# A nanobody against a helical face of an AbiEii/AbiGii toxin

The target is a nucleotidyl transferase of the AbiEii/AbiGii toxin family, from Actinomycetes. The site is largely helical and mixes nonpolar side chains with charged ones.

Target sequence: MEIGPVVHLDDVAGGKVEALFTRAEVRDLIDVDALLNAGRFTRERLLDLASSRDLGFDHAVFAQMLSALELYPDDEFLAYGLSERDVHRLRSRFYDWQSELSDK

Starting nanobody: QVQLQESGGGLVQAGGSLRLSCAASGYTYSIGTMGWYRQAPGKEREFVAAISGSVVIKYADSVKGRFTISRDNAKNTVYLQMNSLKPEDTAVYYCAAIRRFGGTPDYWGQGTQVTVSS

Backbone model:
Amino acid sequence: MEIGPVVHLDDVAGGKVEALFTRAEVRDLIDVDALLNAGRFTRERLLDLASSRDLGFDHAVFAQMLSALELYPDDEFLAYGLSERDVHRLRSRFYDWQSELSDK
Amino acid sequence: QVQLQESGGGLVQAGGSLRLSCAASGYTYSIGTMGWYRQAPGKEREFVAAISGSVVIKYADSVKGRFTISRDNAKNTVYLQMNSLKPEDTAVYYCAAIRRFGGTPDYWGQGTQVTVSS
């Protein structure tokens, strides 16, 4: 019996947050939002996982990278199958997160 | 009110370099996202690069590795260093200020023409 590589959910989650931190593409925003929305990871846990993977990870810089949402019209999110309501909620969740990081 | 003033455009041969400047007044530079957009004749305005605070957020794929966005907070000025210019970079370049998400900048400069001859 053959056992393939094991990919831990923590490693996947940390990688997705790191991708958002380094490049902030529409897909990266969608993926991280999905992790939070599924209820398996808290904001704090995601930041911890990214920090453990990337010594350069910085909460204040991450908060500024979330401003990438300002660059993308709704249509780019809709192309991934999200509804207009999904996009509105995604933007609200990241805005709240950005505000939380900037206040602390 | 917010005013954005671009400068540094001109005519340059392919492979050359230009540095664009955008001086901002009446704008709280440190809390907003600043960007560069461009519009070629007969085309829609397109994104080039953006910086928020001291953090470069994004470059358009077509300019990565050739263009560098930066800022000088003391002068309230954002720069676009354009290297290895190609004829397809010919456009009016606009400085923009973006304060909220929604995909559209709140404020625009008047634009500066960049022409790259082959």

All structures and outcomes here come from computation, not from laboratory measurement. Numbering is sequential along each chain and follows no antibody scheme. Residues belong to the nanobody unless marked as the target's.

Initially, framework residues F47 and A50 rest on target L71, CDR2 lies along target Q64 to Y72, CDR1 meets target E70, and CDR3 reaches target R91 and Y95. Each mutant is built from and compared with the current lead, at first the starting nanobody.

## CDR2 and CDR3 along the helices

The first mutant changes S to L at position 54, V to T at 55, R to M at 100 and T to Y at 104. V55 touches target Q64, and R100 hydrogen-bonds to target Y95. It underperforms in silico and has no reliable pose. Methionine cannot supply arginine's hydrogen bond, but no single cause is evident.

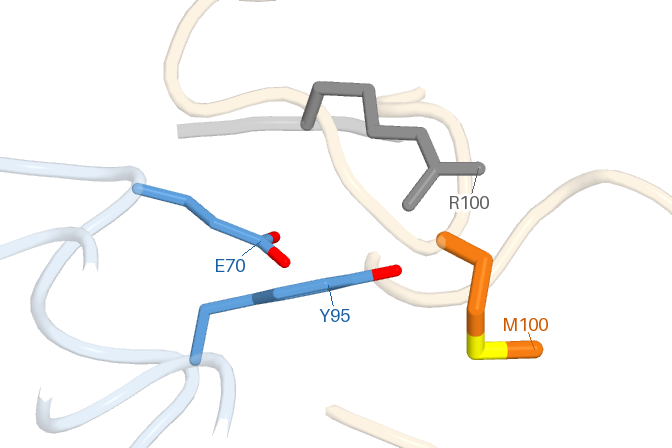
R to M at 100, overlaid on the lead's pose near target E70 and Y95, with the old side chain gray, the new orange and the target blue. Only one of the repeated predictions is pictured each time, with dashes for its possible hydrogen bonds; the discussion ignores those that don't recur across predictions.

Next come G to Y at position 53, which grazes target Q64, and K to R at 58, which contacts target E25, L71 and Y72. The pair underperforms in silico. Its placement is uncertain, and either larger side chain might crowd CDR2.

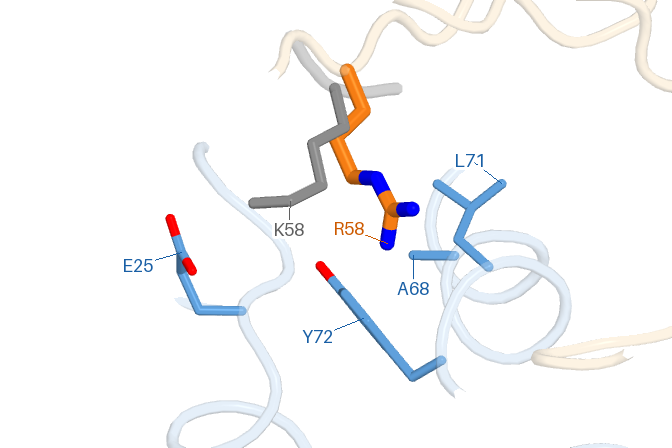
K to R at 58, overlaid near target E25, L71 and Y72.

S to R at position 52, beside target Q64 and S67, accompanies I to D at 98, which lies against target E70. This mutant underperforms in silico. No clear pose emerges, though aspartate could repel the target's glutamate.

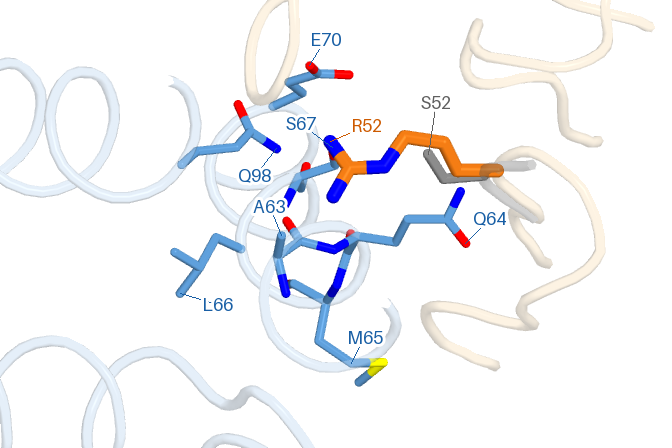
S to R at 52, overlaid near target Q64, S67 and E70.

R to K at position 100 alters the partner of target Y95, while G to Y at 103 adds a ring where glycine skims target E70 to P73. The mutant outperforms the start in silico and becomes the current lead. Y103 lies against target P73, D74 and R91, and the G102 backbone takes over hydrogen bonding to target Y95. The added packing plausibly helps, as may closer contact between T33 and target E70.

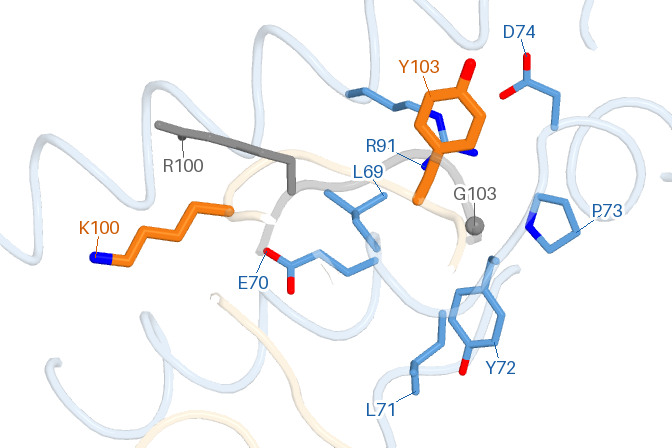
G to Y at 103 and R to K at 100, with target E70, P73, D74 and R91.

V to G at position 55 removes a side chain touching target Q64 and M65, and V to L at 56 extends one grazing target M65. In silico, the result underperforms badly, with no dependable pose. Valine's packing at 55 may matter in this arrangement.

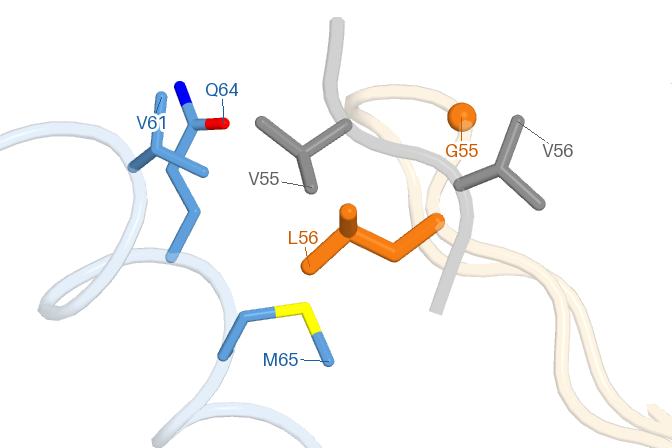
V to L at 56 and V to G at 55, with target Q64 and M65.

Another mutant combines G to A at position 32, I to Y at 57, K to N at 58 and I to Y at 98. Both isoleucines and the lysine touch target L71. It underperforms by a wide margin in silico. New contacts are uncertain, but the cover over that leucine may be disrupted.

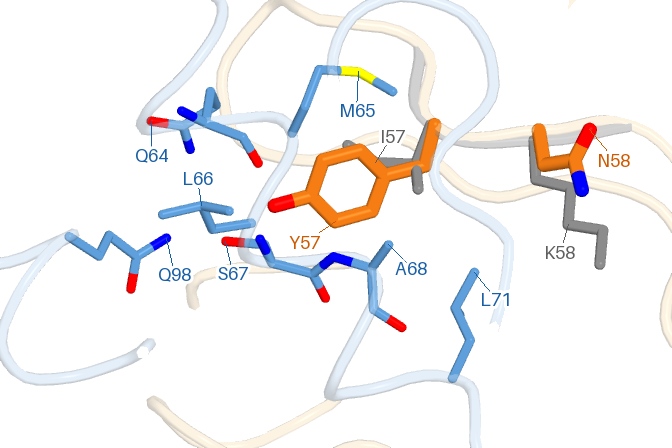
I to Y at 57 and K to N at 58, overlaid near target M65, A68 and L71.

## The surface between target Q64 and Y95

S to T at position 52 and V to L at 56 come with G to H at 102 and Y to G at 103. In the current lead, S52 hydrogen-bonds to target Q64 and S67, G102 bonds to target Y95, and Y103 covers target P73, D74 and R91. The combination outperforms in silico, and all four mutations are kept.

The pose shifts. T52 now rests on target S67 and L71, and L56 on target M65 and A68. K58 bonds to the backbone of target L71 and forms a salt bridge with target E76, while F101 reaches target L66. F47 and A50 lose their packing on target L71, and V55 leaves target Q64. Better nonpolar fit by the loops may outweigh these losses, though no mutation can be credited alone.

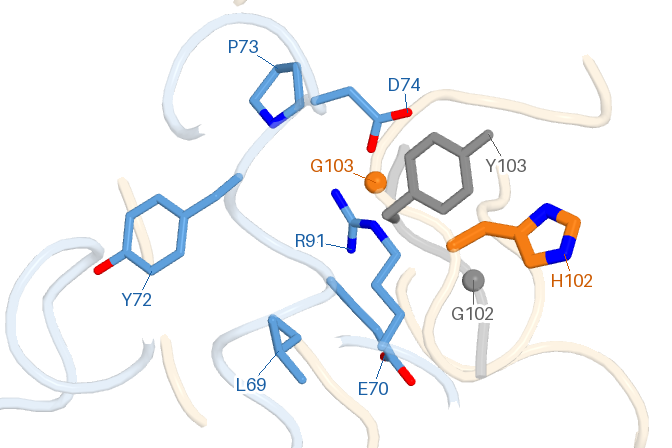
Y to G at 103 and G to H at 102, with target E70, P73 and R91.

The next mutations are T to Y at position 33, S to G at 54 and F to L at 101. T33 bonds to target E70, S54 bonds to the backbone of target Q64, and F101 nestles among target L66, L69, F94, Y95 and Q98. The mutant underperforms heavily in silico and cannot be placed reliably. Leucine may fill that largely nonpolar pocket less well.

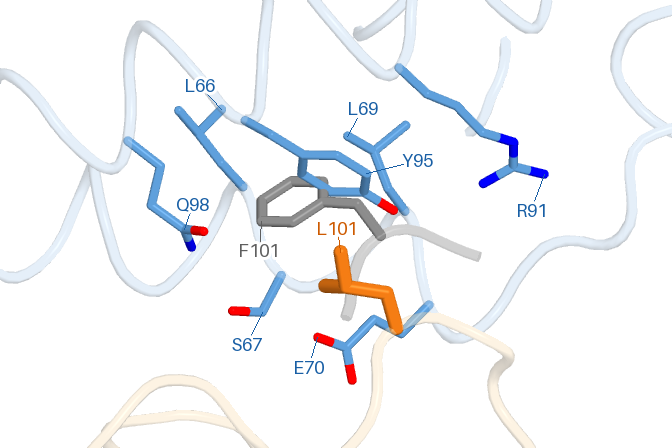
F to L at 101, with target L66, L69 and Y95.

K to D at position 58 reverses the charge facing target E76, alongside K to N at 100, F to N at 101 in the pocket, and G to A at 103. This set greatly underperforms in silico. The pose is unresolved, but charge repulsion and lost aromatic packing are plausible causes.

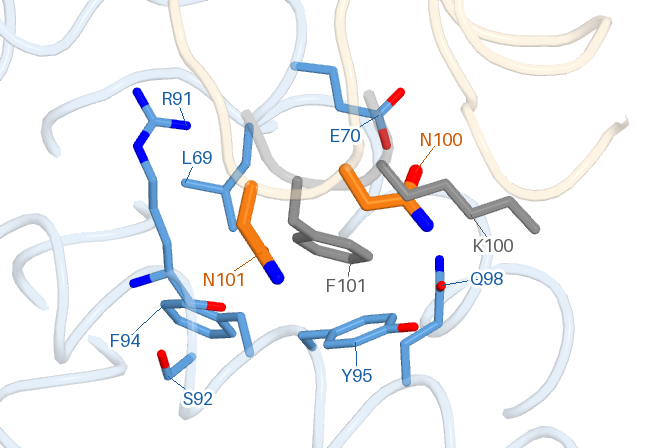
F to N at 101 and K to N at 100, overlaid near target L69, F94 and Y95.

T to R at position 52, S to Y at 54 and G to L at 103 enlarge residues beside target L71, Q64 and P73, respectively. In silico the mutant underperforms severely. It has no convincing pose, perhaps because these close approaches leave little room.

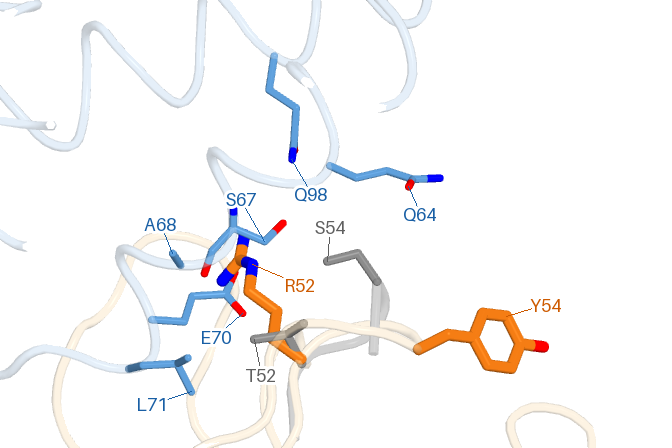
S to Y at 54 and T to R at 52, overlaid near target Q64, S67 and L71.

## Around target E70 and P73

G to L at position 32 and K to R at 100, both at the fringe of target E70, join L to N at 56, which covers target M65 and A68. The mutant strongly underperforms in silico, leaving its contacts uncertain. Polar asparagine probably suits that nonpolar patch poorly.

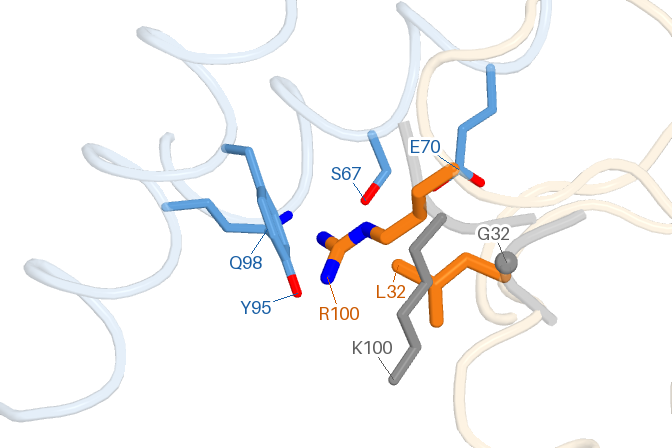
K to R at 100 and G to L at 32, overlaid near target E70 and Y95.

Near target E70, the next mutant changes G to V at position 32 and T to P at 33; near target P73, it changes G to R at 103 and T to S at 104. It underperforms markedly in silico, without a trustworthy pose. Proline lacks an amide hydrogen and might break the backbone bond to target E70.

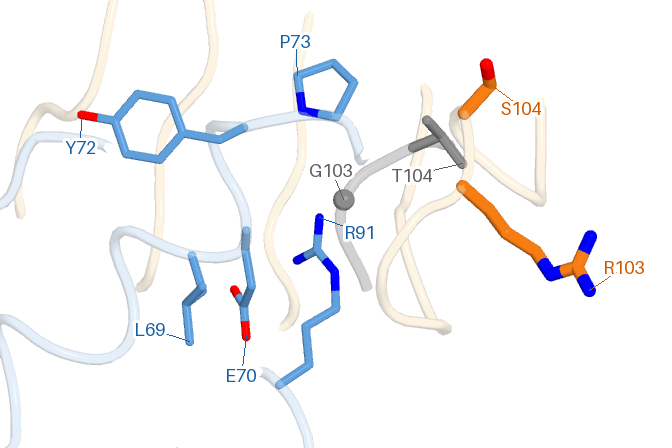
G to R at 103 and T to S at 104, overlaid near target E70, P73 and R91.

T to A at position 33 removes a hydroxyl bonded to target E70. With it come V to G at 55, now without a steady contact, and T to E at 104, against target P73. This mutant outperforms in silico and becomes the current lead. A33 retains the backbone bond and packing with target E70, G55 stays free, and E104 still meets target P73. The hydroxyl appears dispensable, but these contacts do not explain the gain.

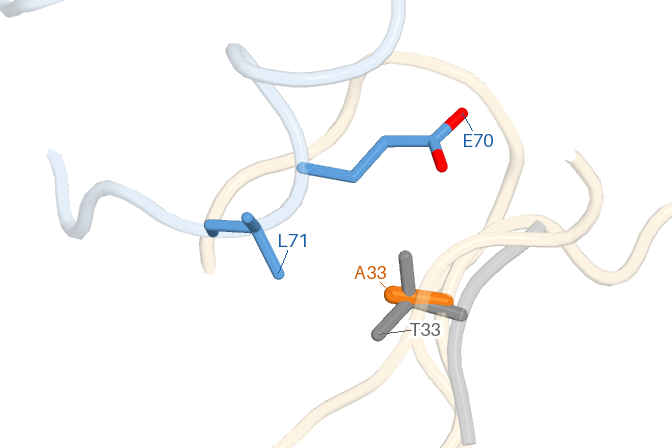
T to A at 33, with target E70 and L71.

## Target L71 and its neighbors

L to R at position 56, on target M65 and A68, is combined with K to R at 58, on target L71 and E76, and R to Y at 99, grazing target E70. The trio underperforms badly in silico. Its pose is indefinite, though a charge at 56 would seem ill suited to its nonpolar partners.

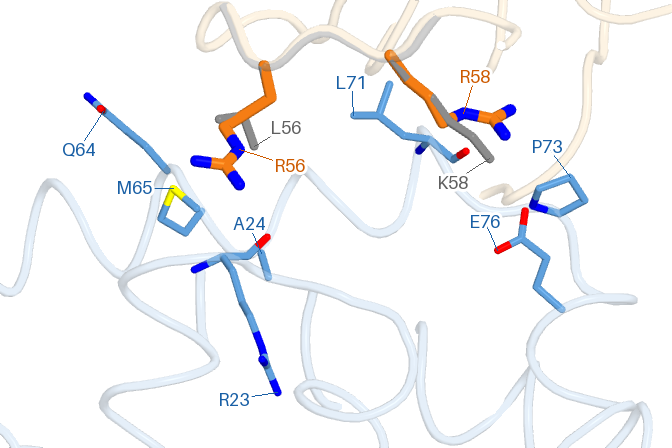
L to R at 56 and K to R at 58, overlaid near target M65, L71 and E76.

G to A at position 32, A to F at 50 and I to F at 98 enlarge residues that brush target E70 or L71, while K to L at 58 replaces the partner of target E76. In silico, this mutant underperforms by far and lacks a settled pose. Leucine cannot keep the salt bridge, and the rings may add crowding.

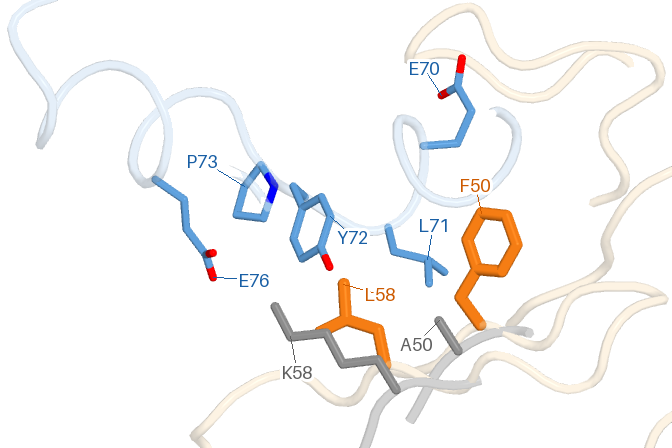
K to L at 58 and A to F at 50, with target L71 and E76.

T to W at position 52, L to R at 56, I to V at 98 and E to R at 104 alter neighbors of target L71, M65, E70 and P73, respectively. Together they underperform sharply in silico. With no secure pose, bulk at 52 and charge at 56 remain only suspects.

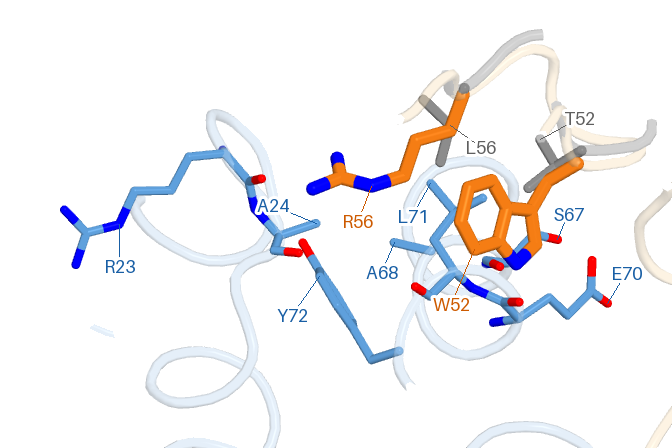
L to R at 56 and T to W at 52, overlaid near target S67, A68 and L71.

## The CDR3 pocket and its rim

T to R at position 52 and K to R at 58, both on target L71, accompany F to L at 101 in the pocket. The mutant greatly underperforms in silico, and its placement is unclear. Each mutation has appeared in an earlier underperformer, but never alone.

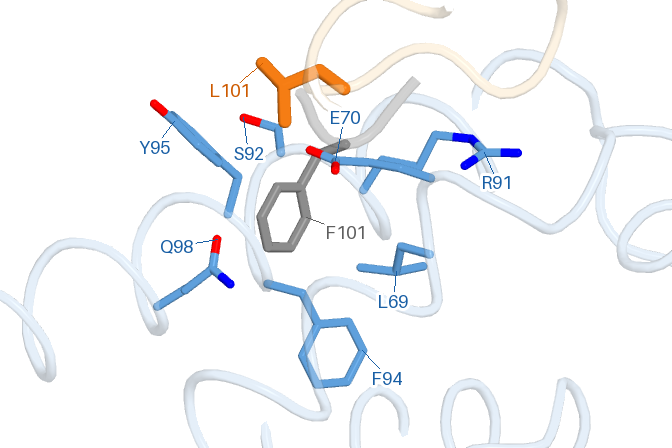
F to L at 101, with target L69, F94 and Y95.

G to H at position 32, near target E70, joins K to Y at 58, paired with target E76, plus G to E at 103 and E to K at 104, beside target P73. These underperform heavily in silico, giving no firm pose. Losing the salt bridge may contribute.

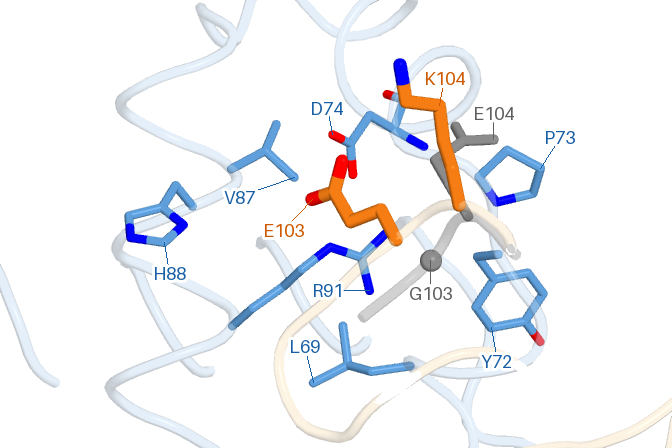
G to E at 103 and E to K at 104, overlaid near target P73, D74 and R91.

F to W at position 101 enlarges the ring in the pocket, and G to S at 103 adds a side chain near target P73 and R91. In silico the pair underperforms by a large margin. The geometry is uncertain: tryptophan may not fit, or the loop may need glycine's flexibility in this pose.

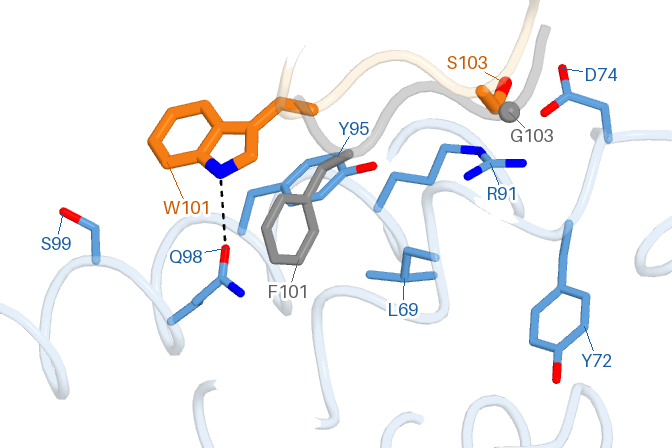
F to W at 101 and G to S at 103, with target L69, R91 and Y95.

## What the target asks of a binder

The best design is the lead that introduces A33, G55 and E104, and it also carries T52, L56, K100 and H102. It far outperforms the start in silico, and its interface is predicted with confidence.

Final nanobody: QVQLQESGGGLVQAGGSLRLSCAASGYTYSIGAMGWYRQAPGKEREFVAAITGSGLIKYADSVKGRFTISRDNAKNTVYLQMNSLKPEDTAVYYCAAIRKFHGEPDYWGQGTQVTVSS

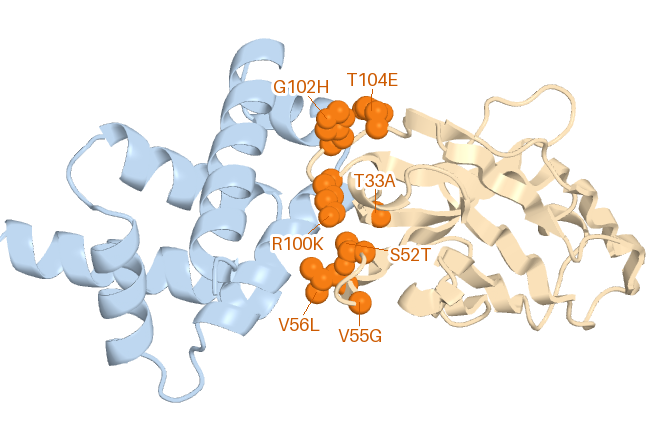
The final complex, with the target pale blue, the binder pale orange and side chains that differ from the start as orange spheres.

The predictions favor phenylalanine at 101, set among target L66, L69, F94, Y95 and Q98, with its backbone bonded to target E70 and R91. In CDR2 they favor compact threonine at 52 against target S67 and L71, serine at 54 bonding to target Q64, nonpolar leucine at 56 over target M65 and A68, and lysine at 58 reaching target L71 and E76. A small residue at 33 preserves the backbone bond to target E70, while K100 and E104 add packing on target Y95 and P73.

In this pose, the predictions disfavor bulk at 32 or 52, polar or charged residues at 56, and replacement of K58, F101 or G103. Because every mutant carries several mutations, these preferences are inferences from combinations.